The starting design is a 72-residue minibinder that lays two helices against a CATRA system-associated protein from Streptomycetaceae. The target sequence may be one domain of that protein.

Target: MAGVDVHVVLTTLENLGGWRMRDDRAWWEVGTALDELRVAVDRDDRDALRAAHRALAFLTPGGARAEPGPAGIPPHLRAQRDLLLNDLAALAAEEAAGDVRHGDSGR

Starting design: SKFEEILREFAQFFEYFARHFRRRYERRNRRAERKGKKKKYSKAELERLAAKELEKFYRSFLSDMLERLFSA

Computed backbone of the complex, before any changes:
């Protein structure tokens, strides 16, 4: 499996900063998906990254059902999101810049 | 106090981010060594790069966090 396009993950994470959720339970579910993304990034595991991104994307507030709620992103989840953005942006830049990877016979 | 709790939280974020940026460069060095190559970053380079990224990142994070608290 080729995994997921890092730019798709970056877009979801960028949008996450503006999500408004119904309650803390909804944010807890988001936190679980962010934990999975963190693990996938740290392991350099593109299949895990795809799975974690899919889990996060499923939590996107529905347009028609998204109420203007009081629950913006909690600070600790913003911290996780911001670090993931930073790491994935760096990864995307490395992939665009070169191919000096060891054992790089297939991408 | 509430003020002391806020300051402690900011310090915890700072330490969390500092560890993160240091680990980034350490991972790159470990990857190079697994490939039989020399470390990509000296200790001095690692500390300098991590500190520079941390400073910029943390200021942006605090600015956004304070803005949200003020707007709530």
């Amino acid at each position: 499996m080729a995994g997921v396009d890092v730019h798709v993950v970056l877009t979801t994470l960028e949008n996450l900063g503006g999500w408004r959720m119904r309650d803390d339970r909804a944010w807890w579910e988001v936190g679980t998906a962010l934990d999975e993304l963190r693990v996938a990034v740290d392991r350099d595991d593109r299949d895990a990254l795809r799975a974690a991104h899919r889990a996060l994307a499923f939590l996107t507030p529905g347009g028609a059902r998204a109420e203007p709620g009081p629950a913006g992103i909690p600070p600790h989840l913003r911290a996780q999101r911001d670090l993931l953005l930073n790491d994935l942006a760096a990864l995307a830049a490395e992939e665009a810049a070169g191919d000096v990877r060891h054992g790089d016979s297939g991408r | 106090s509430k003020f002391e709790e806020i300051l402690r939280e900011f310090a915890q974020f700072f330490e969390y981010f500092a560890r993160h940026f240091r680990r980034r460069y350490e991972r790159r060095n470990r990857r190079a060594e697994r490939k039989g190559k020399k470390k990509k970053y000296s200790k001095a380079e690692l500390e300098r790069l991590a500190a520079k990224e941390l400073e910029k990142f943390y200021r942006s994070f605090l600015s956004d966090m304070l803005e949200r608290l003020f707007s709530a």

All structures and outcomes here come from computation, not from experiment.

The binder's Phe13, Tyr16, Phe17 and Phe21 in helix 1, with Phe57, Phe61 and Met65 in helix 2, cover a nonpolar strip formed by target Pro75, Ala79 and Leu83. Around it, binder Arg24, Arg28 and Asp64 form salt bridges with target Asp87, Glu94 and Arg78, respectively. Each round alters the parent sequence, meaning the best design so far, and is compared with it.

## Round 1: position 65

Met65Leu makes predicted binding much weaker. The methionine rests against target Pro75, and with leucine the binder cannot be placed reliably. A branched side chain may fit poorly in this setting, though the contacts do not explain so large an effect.

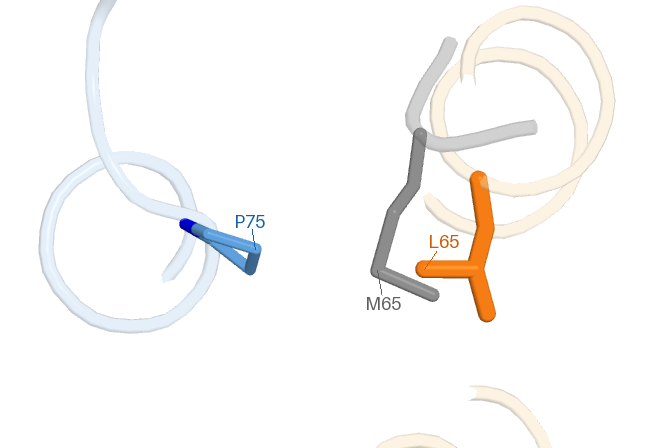
Met65Leu beside target Pro75, with the old side chain gray, the new one orange and the target blue. Only one of the repeated predictions is pictured each time, with dashes for its possible hydrogen bonds; only those that persist from model to model count as bonds in the text.

## Round 2: position 68

Arg68Tyr is expected to help, and joins the parent sequence. The arginine lies near target Arg78, another positive charge, whereas tyrosine lies against target Pro74 and Pro75. Less repulsion and good ring-to-proline packing probably both contribute. The binder also shifts: Tyr16 moves from target Leu83 to Gln80, Phe57 gains target Ala79, Phe61 gains target His76, and Phe13 leaves target Pro75 and Ala79.

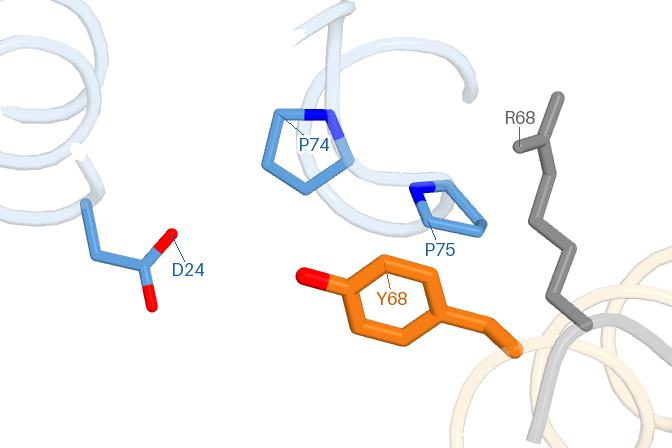
Arg68Tyr with target Asp24, Pro74 and Pro75, the old binder overlaid on the new pose.

## Round 3: positions 17, 23 and 24

Phe17Val, Arg23Lys and Arg24Asp together are computed to be highly unfavorable, leaving no dependable binding mode. In the parent, Phe17 covers target Ala79 and Leu83, while Arg23 and Arg24 pair with target Asp42 and Asp87. Valine offers less nonpolar surface and aspartate would face another acid, so either could contribute.

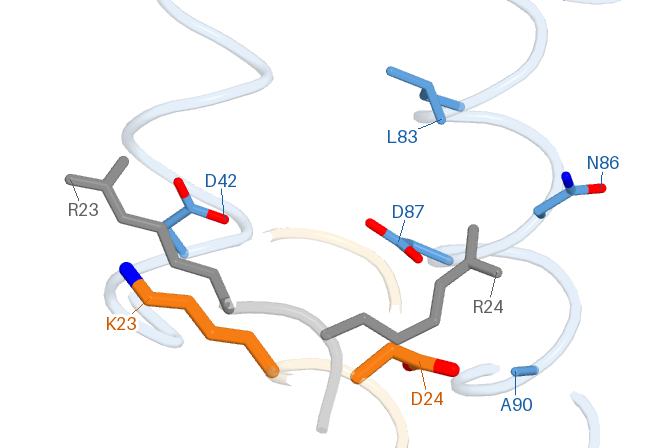
Arg24Asp and Arg23Lys near target Asp42, Asn86 and Asp87.

## Round 4: positions 24, 27 and 65

With Arg24Lys, Arg27Gly and Met65Leu, predicted binding is far weaker. Both arginines pair with target Asp87, Arg27 also pairs with target Asp42, and Met65 touches target Pro75 and His76. The variant's placement is uncertain, and the three effects cannot be separated.

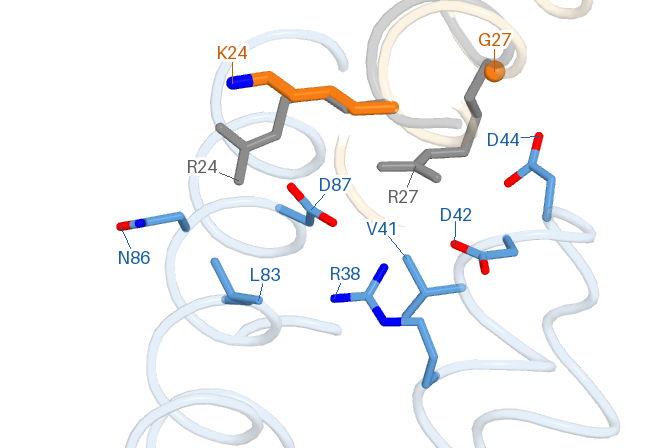
Arg27Gly and Arg24Lys near target Asp42 and Asp87.

## Round 5: positions 20, 57 and 65

His20Val, Phe57Val and Met65Leu are expected to reduce affinity sharply. The parent's His20 hydrogen-bonds to target Arg38, and Phe57 covers target Ala79 and Leu83. No trustworthy complex emerges; valine at 57 may leave a gap, but Met65Leu is also a suspect.

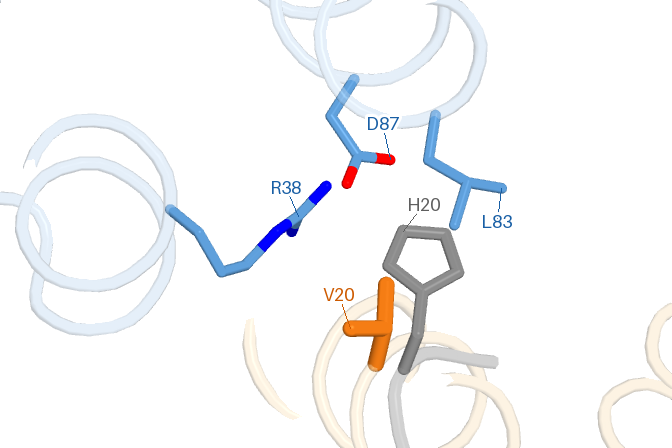
His20Val near target Arg38, Leu83 and Asp87.

## Round 6: positions 23, 24 and 27

Combining Arg23Tyr, Arg24Tyr and Arg27His is expected to hurt badly. These arginines supply salt bridges to target Asp42 and Asp87. Replacing all three with largely neutral rings plausibly removes too much attraction, and the binder finds no clear docking position.

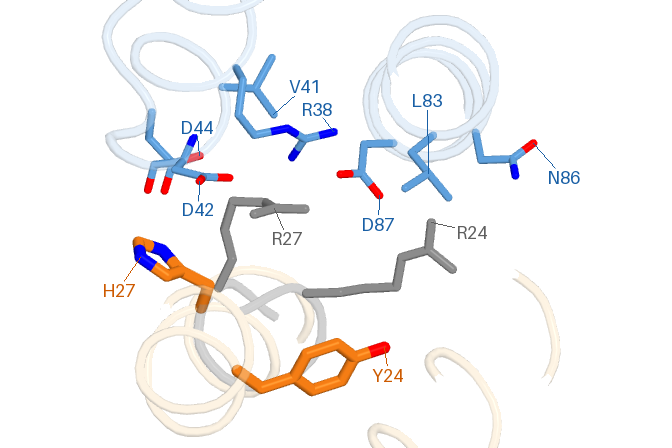
Arg27His and Arg24Tyr overlaid on the parent's pose, near target Asp42 and Asp87.

## Round 7: positions 21, 27 and 57

Phe21Leu, Arg27Met and Phe57Tyr give much weaker predicted binding. Both phenylalanines contact target Leu83. Methionine cannot keep Arg27's salt bridges, and tyrosine may bring a hydroxyl onto nonpolar surface, but without a reliable structure the cause stays open.

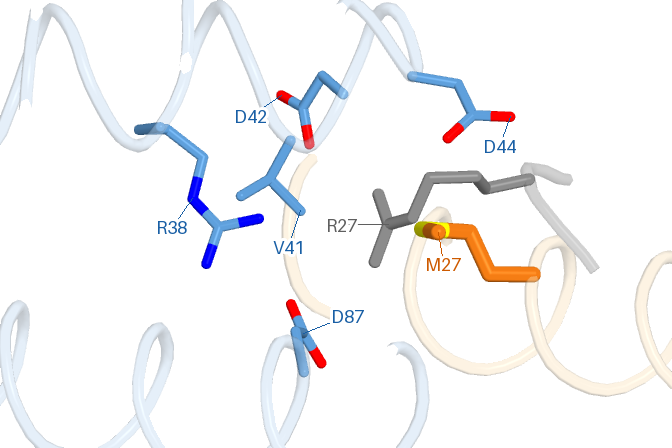
Arg27Met near target Arg38, Asp42 and Asp87.

## Round 8: positions 13, 27 and 34

The set Phe13Trp, Arg27Trp and Arg34Gln is computed to be unfavorable. Trp13 keeps the contact with target His76, but Trp27 finds no lasting partner, and Gln34 only grazes target Arg101 where arginine paired with target Asp44. As the binder shifts, Phe21 leaves target Leu83 and Arg31 loses its own bridge to target Asp44. The combined loss of charge pairs is a likely cause.

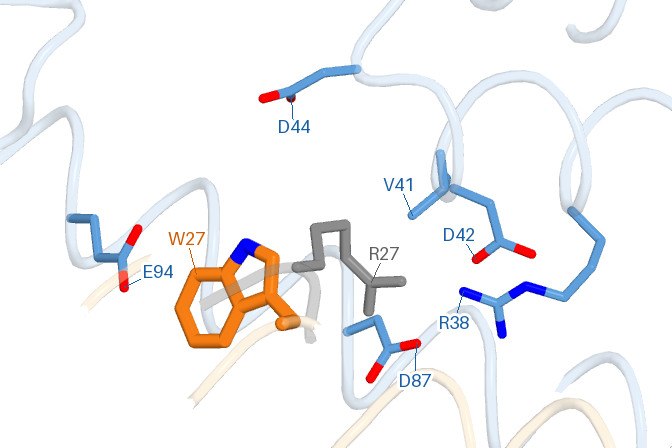
Arg27Trp near target Asp42, Asp44 and Asp87.

## Round 9: positions 24, 27 and 68

Arg24Tyr, Arg27His and Tyr68Met are expected to reduce affinity greatly, and the bound arrangement is unresolved. The substitutions remove two partners of target Asp87 and the ring against target Pro74 and Pro75, which may loosen both ends of the interface.

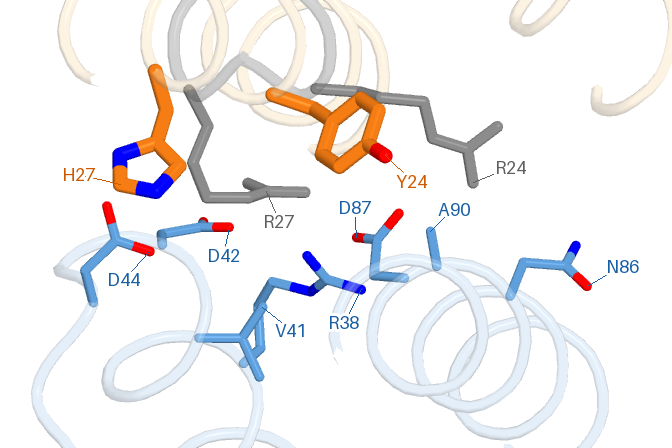
Arg27His and Arg24Tyr overlaid on the parent's pose, near target Asp42, Asn86 and Asp87.

## Round 10: positions 27, 30 and 65

After Arg27Gln, Arg30Lys and Met65Phe, predicted binding is weaker. Neither Gln27 nor Lys30 holds a stable contact, and Phe65 keeps target Pro75 but not His76. Arg30 engages both target Asp44 and the backbone of target Asp42, so charge alone may not replace its forked hydrogen-bonding group.

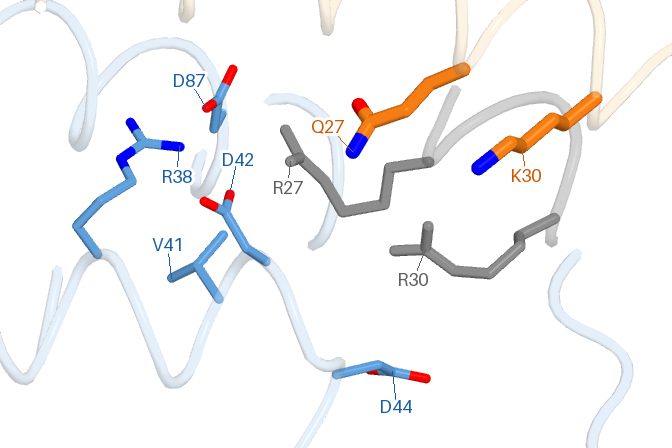
Arg27Gln and Arg30Lys near target Asp42 and Asp44.

## Round 11: positions 17, 27 and 34

Phe17Lys, Arg27Gln and Arg34Leu are expected to hurt severely, with no credible placement of the binder. Lysine would put a charge against target Ala79 and Leu83, while the other two give up bridges to target Asp42, Asp44 and Asp87. Both costs may matter.

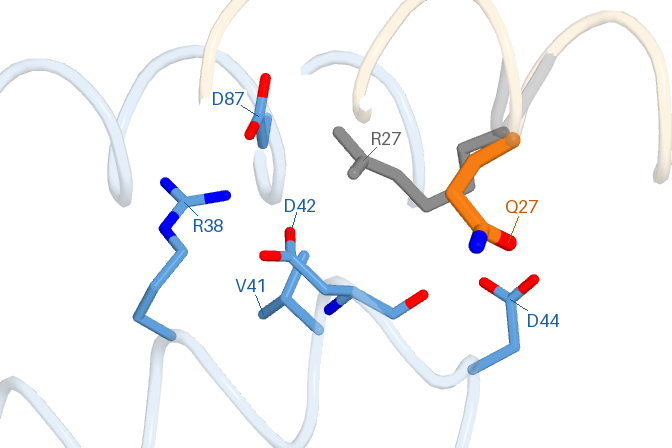
Arg27Gln overlaid on the parent's pose, near target Asp42, Asp44 and Asp87.

## Round 12: position 57

Phe57Trp alone is computed to be very unfavorable. Phenylalanine sits on target Ala79 and Leu83, and the tryptophan variant has no well-defined pose. The larger ring may be hard to accommodate among this parent's side chains.

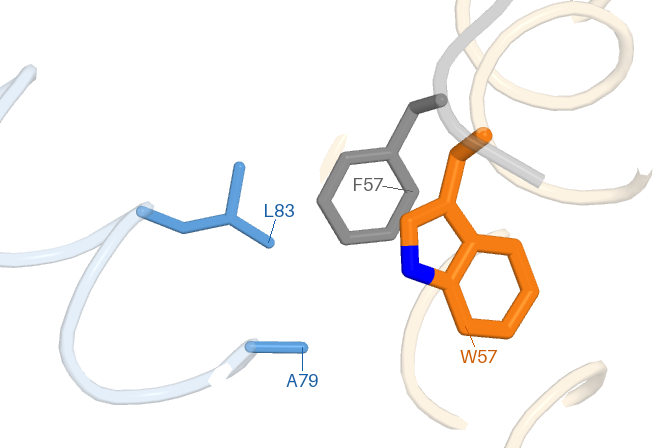
Phe57Trp beside target Ala79 and Leu83.

## Round 13: positions 12, 20 and 60

With Gln12Leu, His20Ala and Ser60Arg, predicted binding is much stronger, and all three enter the parent sequence. Positions 12 and 60 have no consistent target contact before or after. Ala20 gives up histidine's hydrogen bond to target Arg38 and only brushes that residue and target Leu83. Binder Tyr16 now meets target Arg38, while Tyr68 loses target Pro74.

Alanine may make room for the Tyr16 contact, and all three new residues favor helices. Still, the contacts do not explain the size of the gain, and no single substitution can be credited.

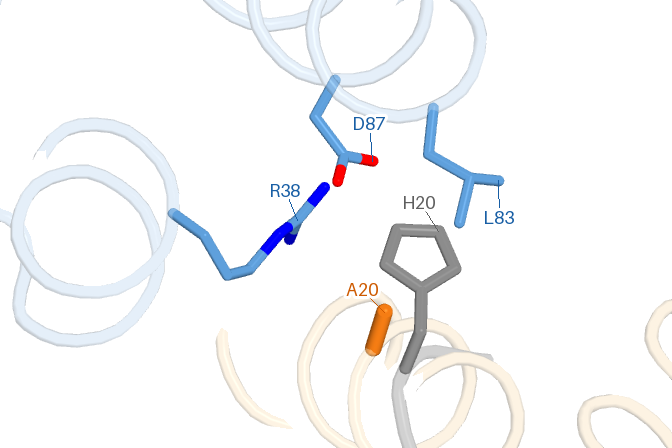
His20Ala near target Arg38, Leu83 and Asp87.

## Round 14: positions 21, 27 and 57

Phe21Leu, Arg27Gly and Phe57Trp are expected to enhance affinity and are carried forward. Leu21 stays on target Leu83, while Trp57 leaves target Ala79 to span Asp82, Leu83 and Asn86. Gly27 sheds the arginine's salt bridges, but also its closeness to the positive target Arg38. Binder Glu9 gains contact with target Pro75 and hydrogen bonds to target His76. Meanwhile, Phe13 loses target His76, Phe61 loses target Ala79, and Asp64 loses its bridge to target Arg78.

The contrast with round 12 suggests that smaller residues at 20 and 21 make room for tryptophan, though no variant isolates this.

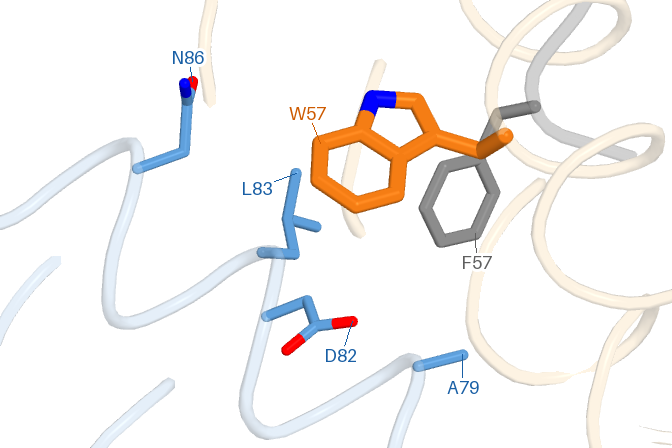
Phe57Trp with target Ala79, Asp82, Leu83 and Asn86.

## Round 15: positions 17, 21 and 68

Phe17Asp, Leu21Val and Tyr68Phe make predicted binding far weaker and the pose uncertain. In the parent, Phe17 and Leu21 share target Leu83, and Tyr68 meets target Pro75. Burying an acid at 17 is the likeliest problem, although the other two may add to it.

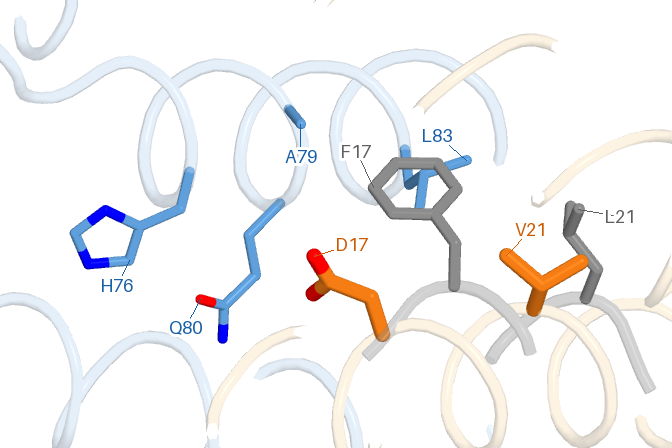
Phe17Asp and Leu21Val near target Ala79 and Leu83.

## Round 16: position 65

Met65Leu leaves predicted binding essentially unchanged, so the parent keeps methionine. Either side chain reaches target Pro75. The large penalty in round 1 therefore appears to depend on the surrounding sequence.

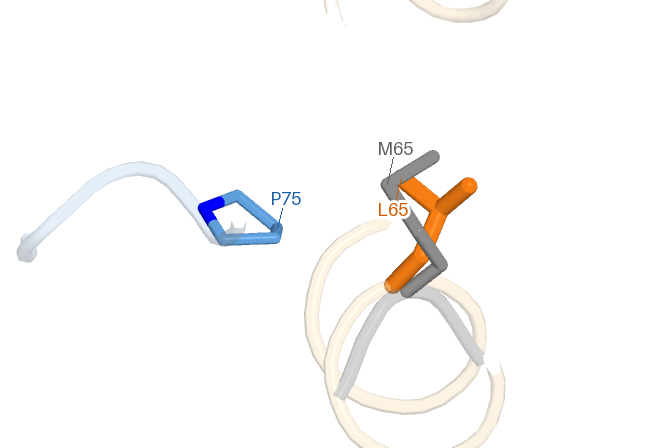
Met65Leu beside target Pro75.

## The final design and what the target favors

The best design comes from round 14, with a confidently modelled interface and much stronger predicted binding than the start. It carries Gln12Leu, His20Ala, Phe21Leu, Arg27Gly, Phe57Trp, Ser60Arg and Arg68Tyr.

Final design: SKFEEILREFALFFEYFARALRRRYEGRNRRAERKGKKKKYSKAELERLAAKELEKWYRRFLSDMLEYLFSA

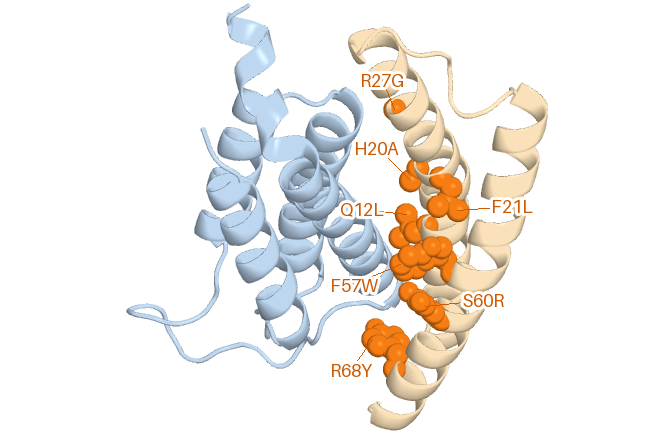
The final complex, with the target pale blue, the binder pale orange and side chains that differ from the start as orange spheres.

The predictions favor nonpolar cover over target Pro75, Ala79 and Leu83, supplied by binder Phe13, Phe17, Leu21, Trp57, Phe61, Met65 and Tyr68. At the edges, Glu9 hydrogen-bonds to target His76, and Tyr16 lies against target Arg38 and Gln80. They also favor arginines facing the target's acids: Arg24 at target Asp87, Arg23 and Arg30 at target Asp42, and Arg31 and Arg34 at target Asp44. Arg27 is dispensable in the final setting.

The computed results argue against arginine at 68 beside target Arg78. From combined substitutions only, they also argue against small or charged residues at 17, replacing Arg24, and removing several arginines at once. Tryptophan at 57 is favored only in a design that also has smaller residues at 20 and 21, so side-chain size is best judged together with the neighbors.